User: What is the target, and what is its binding site like?

Reply: It is a bacterial RNA pyrophosphohydrolase. The site spans helices, strands and loops, with many acidic side chains alongside basic and aromatic ones.

User: Here is the target sequence: MVARPLEAVSRVNELTMGSLMEKPYRPCVVAVIQNEEGLLLAGERADLTGSWQLPQGGIDPGETATVAVLRELHEEIGTSKLSILKHHAEWIRYNFPPEFAKGRMAEWAGQEQQWFLMKFDPGEVAHLELSEGEFSSLKWISPRELLEGIVHWKREAYQIGLSTFGLL

The starting binder is this nanobody: EVQLVESGGGLVQPGGSLRLSCAASGFTGRLLRMSWVRQAPGKGLEWIGRIRYSGSTNYNPSLQSLVTISRDNSKNTLYLQMNSLRAEDTATYYCARIYSNDGPRREYWGQGTTVTVSS

How should I read the comparisons?

Reply: All structures and binding outcomes here are predictions, with no experimental measurements behind them. Each trial is compared with the current lead, initially the starting nanobody. Residues are numbered sequentially along each chain, without an antibody numbering scheme.

User: How does Arg50→Gly, in CDR2, affect affinity for the target?

Reply: Predicted affinity falls sharply. The binder's Arg50 forms a salt bridge with target Asp60, despite lying near the like-charged target Arg71. With glycine, the binder cannot be placed reliably. Losing the bridge and loosening the backbone may both contribute.

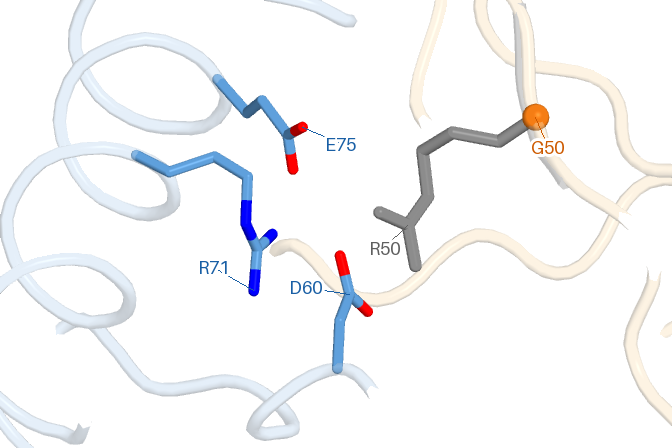
Arg50→Gly overlaid on the lead's pose near target Asp60, Arg71 and Glu75, with the old side chain gray, the new residue orange and target residues blue. Each close-up shows one of several predicted models, with close polar atoms joined by dashes; the description keeps to bonds found in a majority of the models.

User: Does Ser100→Arg, in CDR3, strengthen the binder's hold?

Reply: No, predicted binding gets weaker. Ser100 hydrogen-bonds to target Glu72 and has a backbone hydrogen bond with target Glu134. Arginine suits those acids in charge, but the variant's position is uncertain, perhaps because the side chain is too large.

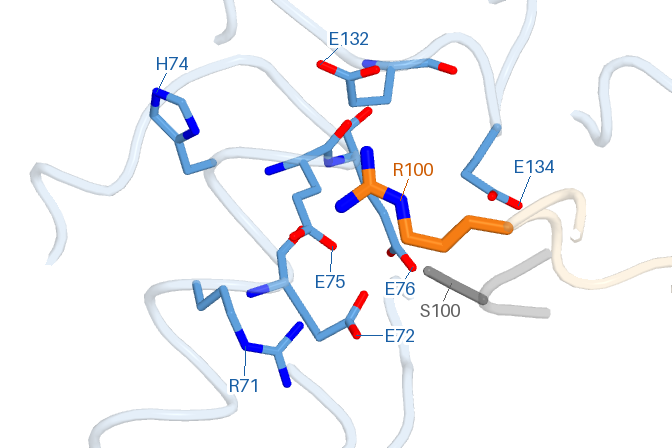
Ser100→Arg overlaid on the lead's pose, near target Glu72, Glu75 and Glu134.

User: After Arg30→Thr, in CDR1, how well does the nanobody bind?

Reply: Much less well, the prediction says. Arg30 only grazes target Glu129 and Ser131, yet threonine leaves no dependable binding arrangement. Such light contacts do not explain so large a loss.

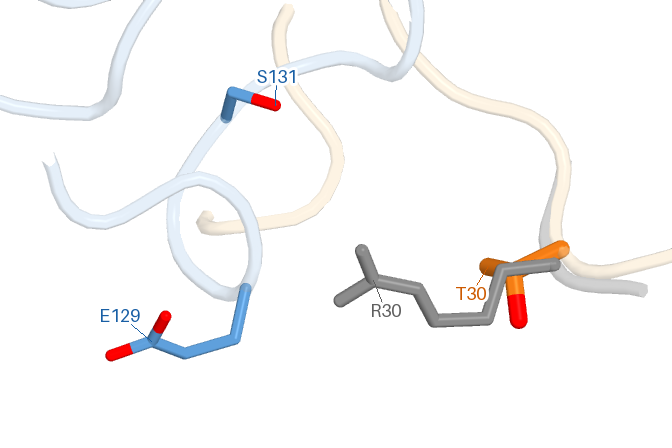
Arg30→Thr overlaid on the lead's pose, beside target Glu129 and Ser131.

User: Is binding stronger or weaker with Arg33→Leu, also in CDR1?

Reply: Far weaker, as modelled. Arg33 forms salt bridges with target Glu75 and Glu134, and rests against target Glu132 with a backbone hydrogen bond. Leucine cannot pair with these acids, which probably explains why no convincing complex emerges.

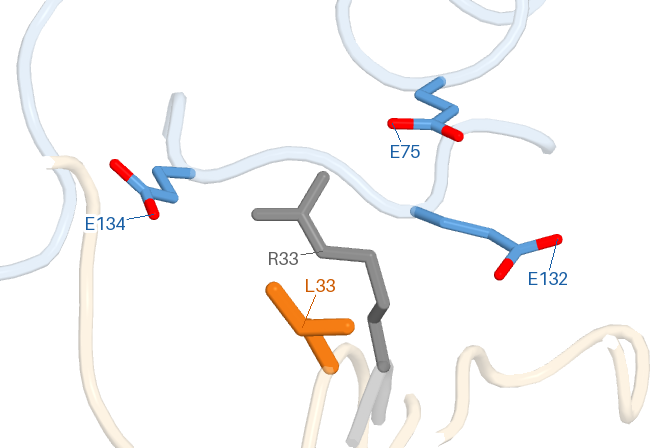
Arg33→Leu among target Glu75, Glu132 and Glu134.

User: Would Arg30→Ser bind better or worse than the current lead?

Reply: It is predicted to bind much worse. Serine replaces the arginine that brushes target Glu129 and Ser131, and the binder's placement again becomes unreliable. Longer-range attraction to the acidic loop may matter here.

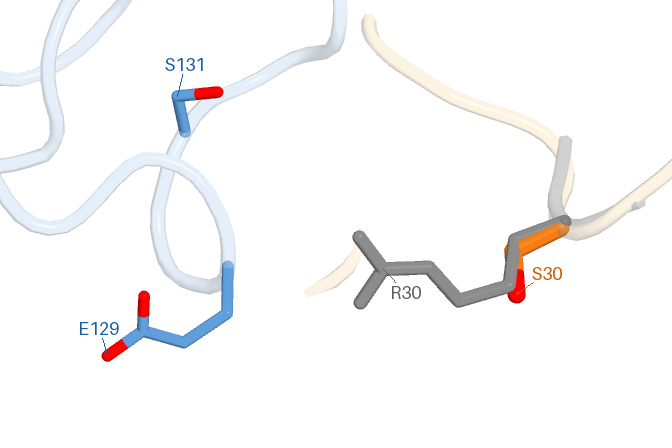
Arg30→Ser overlaid on the lead's pose, beside target Glu129 and Ser131.

User: What effect does Asn101→Leu, in CDR3, have on affinity?

Reply: No discernible effect is predicted, so the lead stays. Asn101 hydrogen-bonds to target Gln53 and Glu134. Leucine instead lies against both, plus target Arg45 and Phe135, and has a backbone hydrogen bond with Glu134. The binder shifts: its Leu32 and Arg33 lose contact with target Glu132, while its Tyr53 and Ser54 gain backbone hydrogen bonds there. The gains and losses seem to cancel.

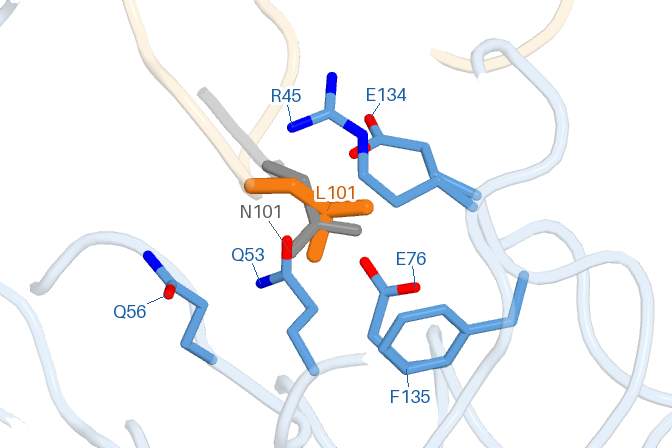
Asn101→Leu among target Arg45, Gln53, Glu134 and Phe135.

User: Does Arg30→Asn tighten the hold on the target?

Reply: No, computed binding is far weaker. In place of arginine's glancing contacts, there is no trustworthy complex to inspect. Threonine, serine and asparagine are all shorter and neutral, suggesting that reach or positive charge matters.

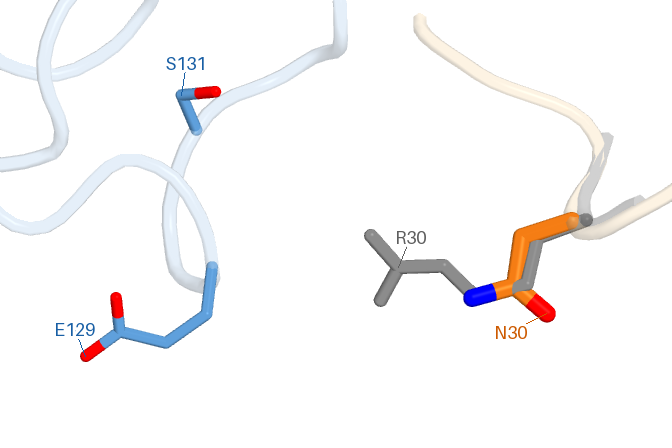
Arg30→Asn overlaid on the lead's pose, beside target Glu129 and Ser131.

User: How well does it bind after Asp102→Trp, in CDR3?

Reply: Less well than before, by prediction. The binder's Asp102 has several target partners: a salt bridge with Lys154, a hydrogen bond with Tyr94, a backbone hydrogen bond with Arg45 and contact with Phe96. Tryptophan yields no reliable fit, so the nearby aromatics apparently cannot compensate for lost charge and added bulk.

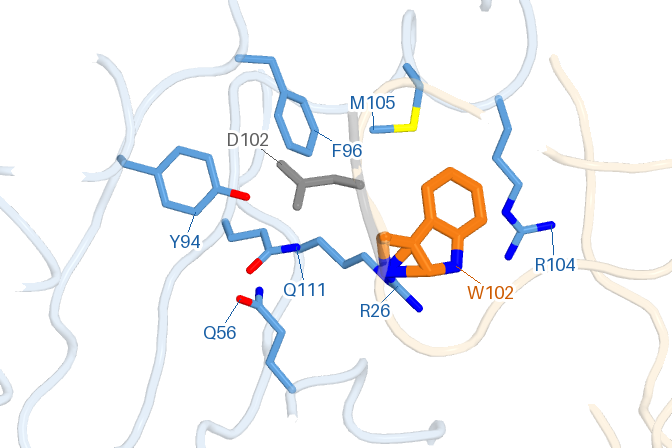
Asp102→Trp near target Tyr94, Phe96 and Gln111.

User: Pick the word for binding with Arg105→Tyr, in CDR3: stronger or weaker?

Reply: Stronger in the prediction, and this becomes the current lead. Arg105 forms salt bridges with target Asp47 and Glu134 but sits near the positive target Arg45. Tyrosine gives up the bridges and lies against target Arg45, Asp47 and Leu48. Relief of repulsion and ring packing plausibly outweigh the loss. Elsewhere, binder Tyr53 gains a backbone hydrogen bond with target Glu132, and binder Leu45 and Asp102 reach target Leu6 and Phe100, respectively.

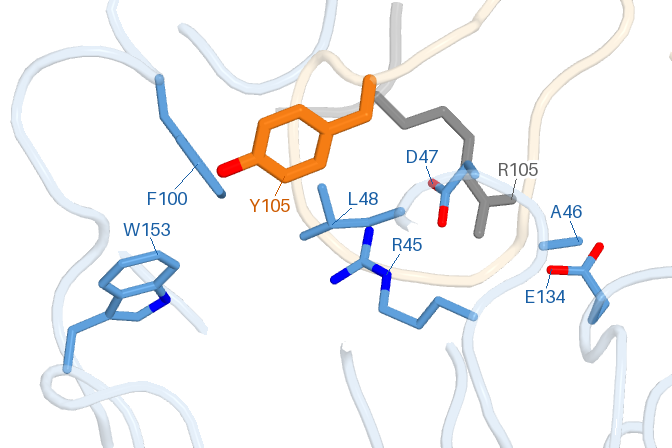
Arg105→Tyr beside target Arg45, Asp47, Leu48 and Glu134.

User: With Tyr105 in place, would Asn101→Leu bind better or worse than the current lead?

Reply: Far worse, as computed. In this lead, Asn101 touches target Arg45, hydrogen-bonds to target Gln53 and Gln56, and has a backbone hydrogen bond with target Arg104. Leucine contacts target Arg45, Glu76, Glu134 and Phe135, with a backbone bond to Gln53. The binder shifts, and its Arg33 loses target Glu132. A previously neutral mutation may now cost more because asparagine has different polar partners.

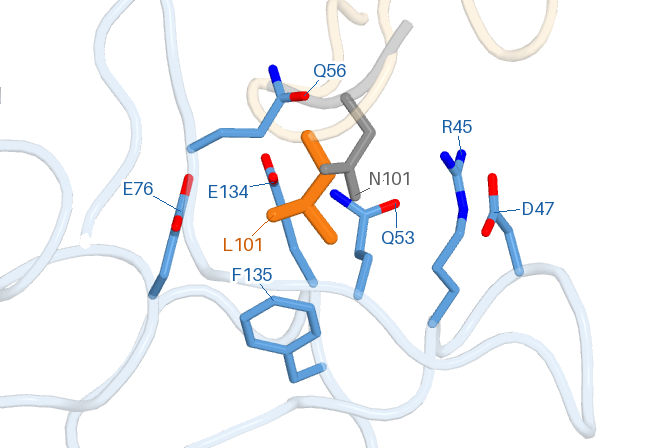
Asn101→Leu near target Gln53, Gln56, Glu76 and Phe135.

User: Evaluate the effect of Tyr99→Phe, in CDR3, on affinity.

Reply: Predicted affinity increases, and Phe99 joins Tyr105 in the lead. Both rings rest against target Asp47 and Glu134, with the same backbone hydrogen bond to target Arg104, so the hydroxyl looks dispensable. The benefit may come from neighbours settling: binder Asp102, Pro104 and Tyr105 gain contacts with target Gln111, Lys102 and Phe100, respectively, though binder Leu45 leaves target Leu6.

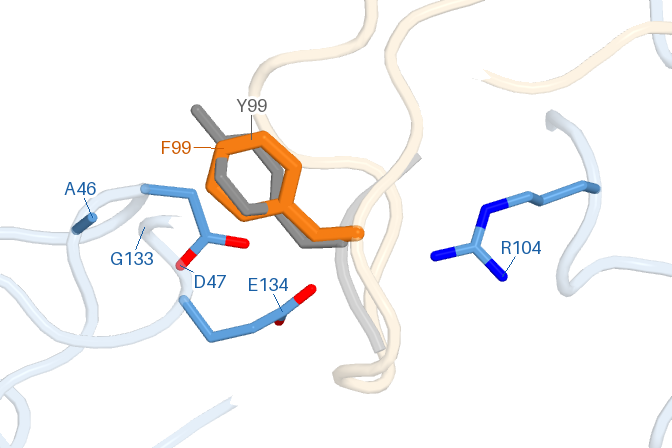
Tyr99→Phe beside target Asp47, Arg104 and Glu134.

User: Does Phe99→Asn strengthen binding?

Reply: No, modelled binding weakens greatly. The ring's contacts and the bond with target Arg104 give way to a backbone hydrogen bond with target Arg26. The binder moves, and its Arg33 and Arg97 lose target Glu132. An aromatic ring here seems to brace the loop.

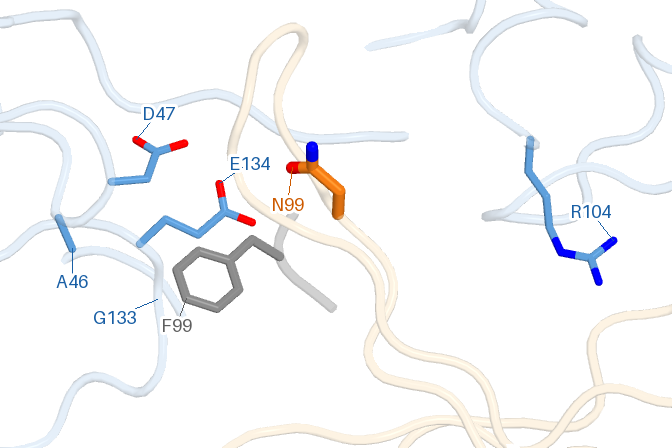
Phe99→Asn beside target Asp47, Arg104 and Glu134.

User: After Ile98→Val, in CDR3, how well does it bind?

Reply: It is expected to bind much less well. Ile98 just brushes target Arg104, while the smaller valine has no consistent target contact. Binder Trp109 now reaches that arginine, binder Pro104 loses target Lys102, and binder Arg52 approaches the like-charged target Arg71. These changes do not clearly explain the size of the drop.

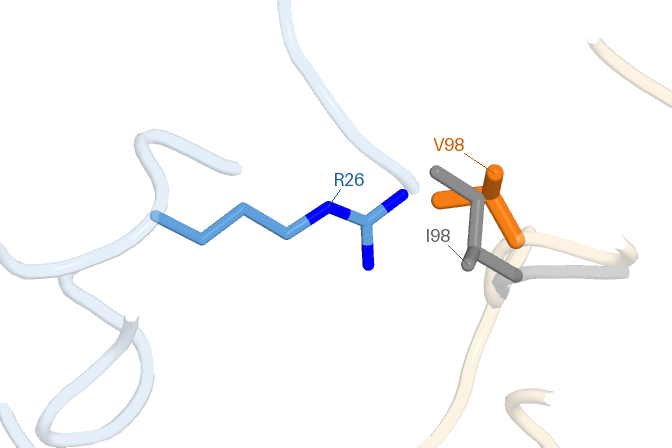
Ile98→Val near target Arg26, with the earlier binder overlaid on the variant's pose.

User: Stronger or weaker with Glu107→Arg, in CDR3?

Reply: Much weaker, by prediction. Glu107 lies against target Arg104 and forms a salt bridge with it. Reversing the charge presumably turns attraction into repulsion, and the complex is no longer well defined.

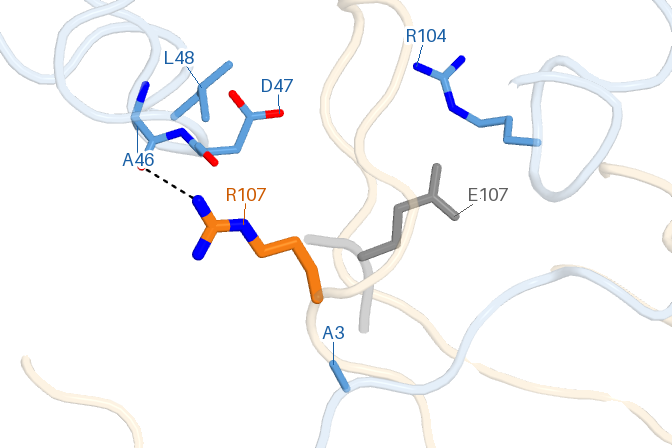
Glu107→Arg with target Asp47, Leu48 and Arg104.

User: Would Arg33→Lys bind better or worse than the current lead?

Reply: Better, as modelled, so Lys33 is carried forward with Phe99 and Tyr105. Lysine keeps the salt bridges with target Glu75 and Glu134, as well as the packing and backbone hydrogen bond with target Glu132. Unlike leucine, it preserves the charge, but the unchanged contacts do not explain its advantage over arginine.

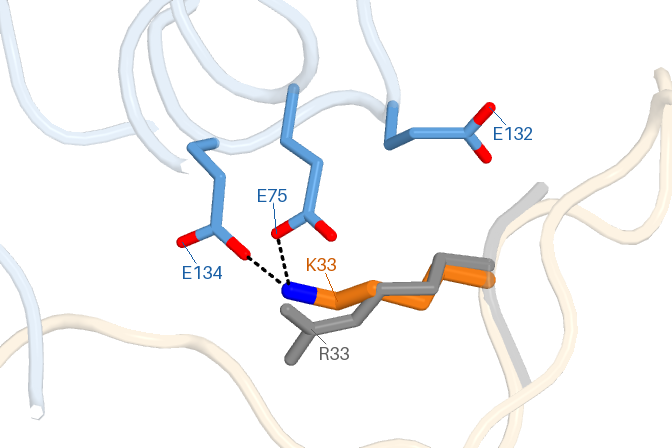
Arg33→Lys among target Glu75, Glu132 and Glu134.

User: What does Ser100→Phe do to affinity?

Reply: Computed affinity drops steeply. Ser100 now hydrogen-bonds to target Glu72 and Glu134, with backbone bonds to target Arg26 and Glu134. Phenylalanine leaves the binder without a credible placement. Together with the arginine trial, this suggests a tight space suited to a small polar residue.

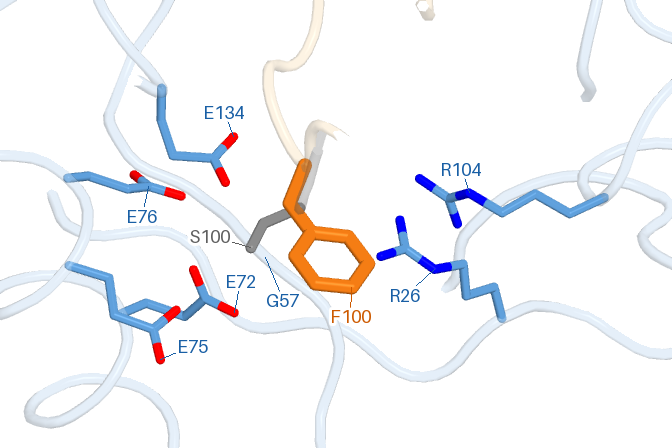
Ser100→Phe overlaid on the lead's pose, near target Arg26, Glu72 and Glu134.

User: Does Leu32→Thr, in CDR1, improve the binder's grip?

Reply: No, predicted binding is far weaker. Threonine keeps leucine's contact with target Glu132 and adds a hydrogen bond to its backbone, while binder Arg30 gains one to the backbone of target Ser131. The contacts do not account for the loss, and extra hydrogen bonds need not mean a better design.

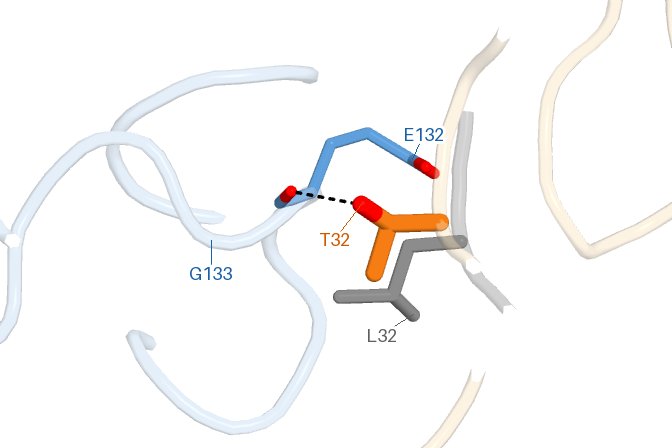
Leu32→Thr beside target Glu132 and Gly133.

User: How well does the nanobody bind after Ile98→Asp?

Reply: Far less well, according to the prediction. Ile98 rests against target Arg104 in this lead, whereas aspartate finds no lasting partner despite its complementary charge. The binder shifts, and its Arg97, Asp102 and Tyr105 lose contacts with target Glu132, Phe100 and Asp47, respectively. Given the valine result, isoleucine's hydrophobic bulk may support the shape of CDR3.

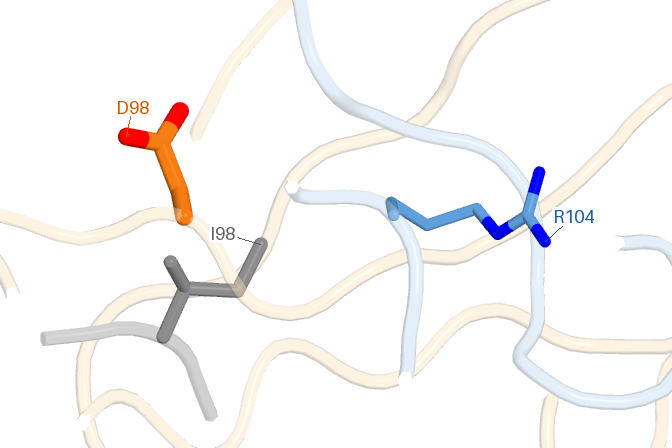
Ile98→Asp near target Arg104.

User: Which design comes out best overall?

Reply: The one combining Arg105→Tyr, Tyr99→Phe and Arg33→Lys: EVQLVESGGGLVQPGGSLRLSCAASGFTGRLLKMSWVRQAPGKGLEWIGRIRYSGSTNYNPSLQSLVTISRDNSKNTLYLQMNSLRAEDTATYYCARIFSNDGPYREYWGQGTTVTVSS

It is predicted to bind far better than the starting nanobody, with moderate confidence in the modelled interface.

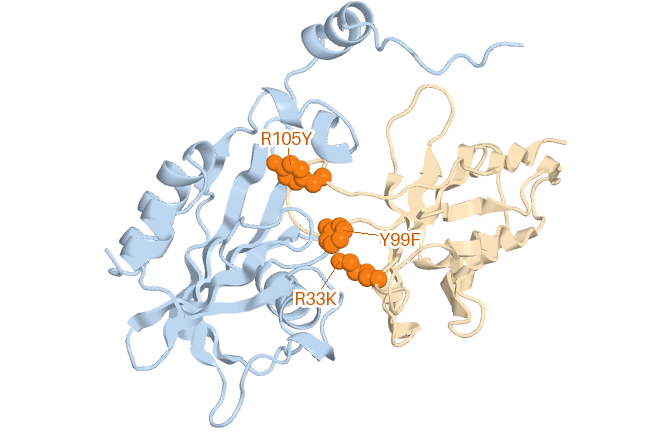
The whole final complex, with the target pale blue, the binder pale orange and the changed side chains Lys33, Phe99 and Tyr105 as orange spheres.

User: What does this target want from a binder?

Reply: The predictions favor positive side chains in CDR1 and CDR2 facing the target's acids: lysine at binder position 33 for Glu75 and Glu134, and arginine at 50 for Asp60. Binder Arg52 also pairs with target Glu75, though no trial tests it.

CDR3 carries much of the interface. There the predictions favor phenylalanine at 99, a small hydrogen-bonding serine at 100 and a polar asparagine at 101. Acids at 102 and 107 suit target Lys154 and Arg104, and a neutral tyrosine at 105 suits the patch around target Arg45. Binder Arg30, Leu32 and Ile98 are also best kept, despite their modest contacts.

The predictions argue against bulk at binder positions 100 and 102, removing the charge at 33 or 50, reversing it at 107, losing the ring at 99, and shortening a side chain merely because it makes little contact with the target.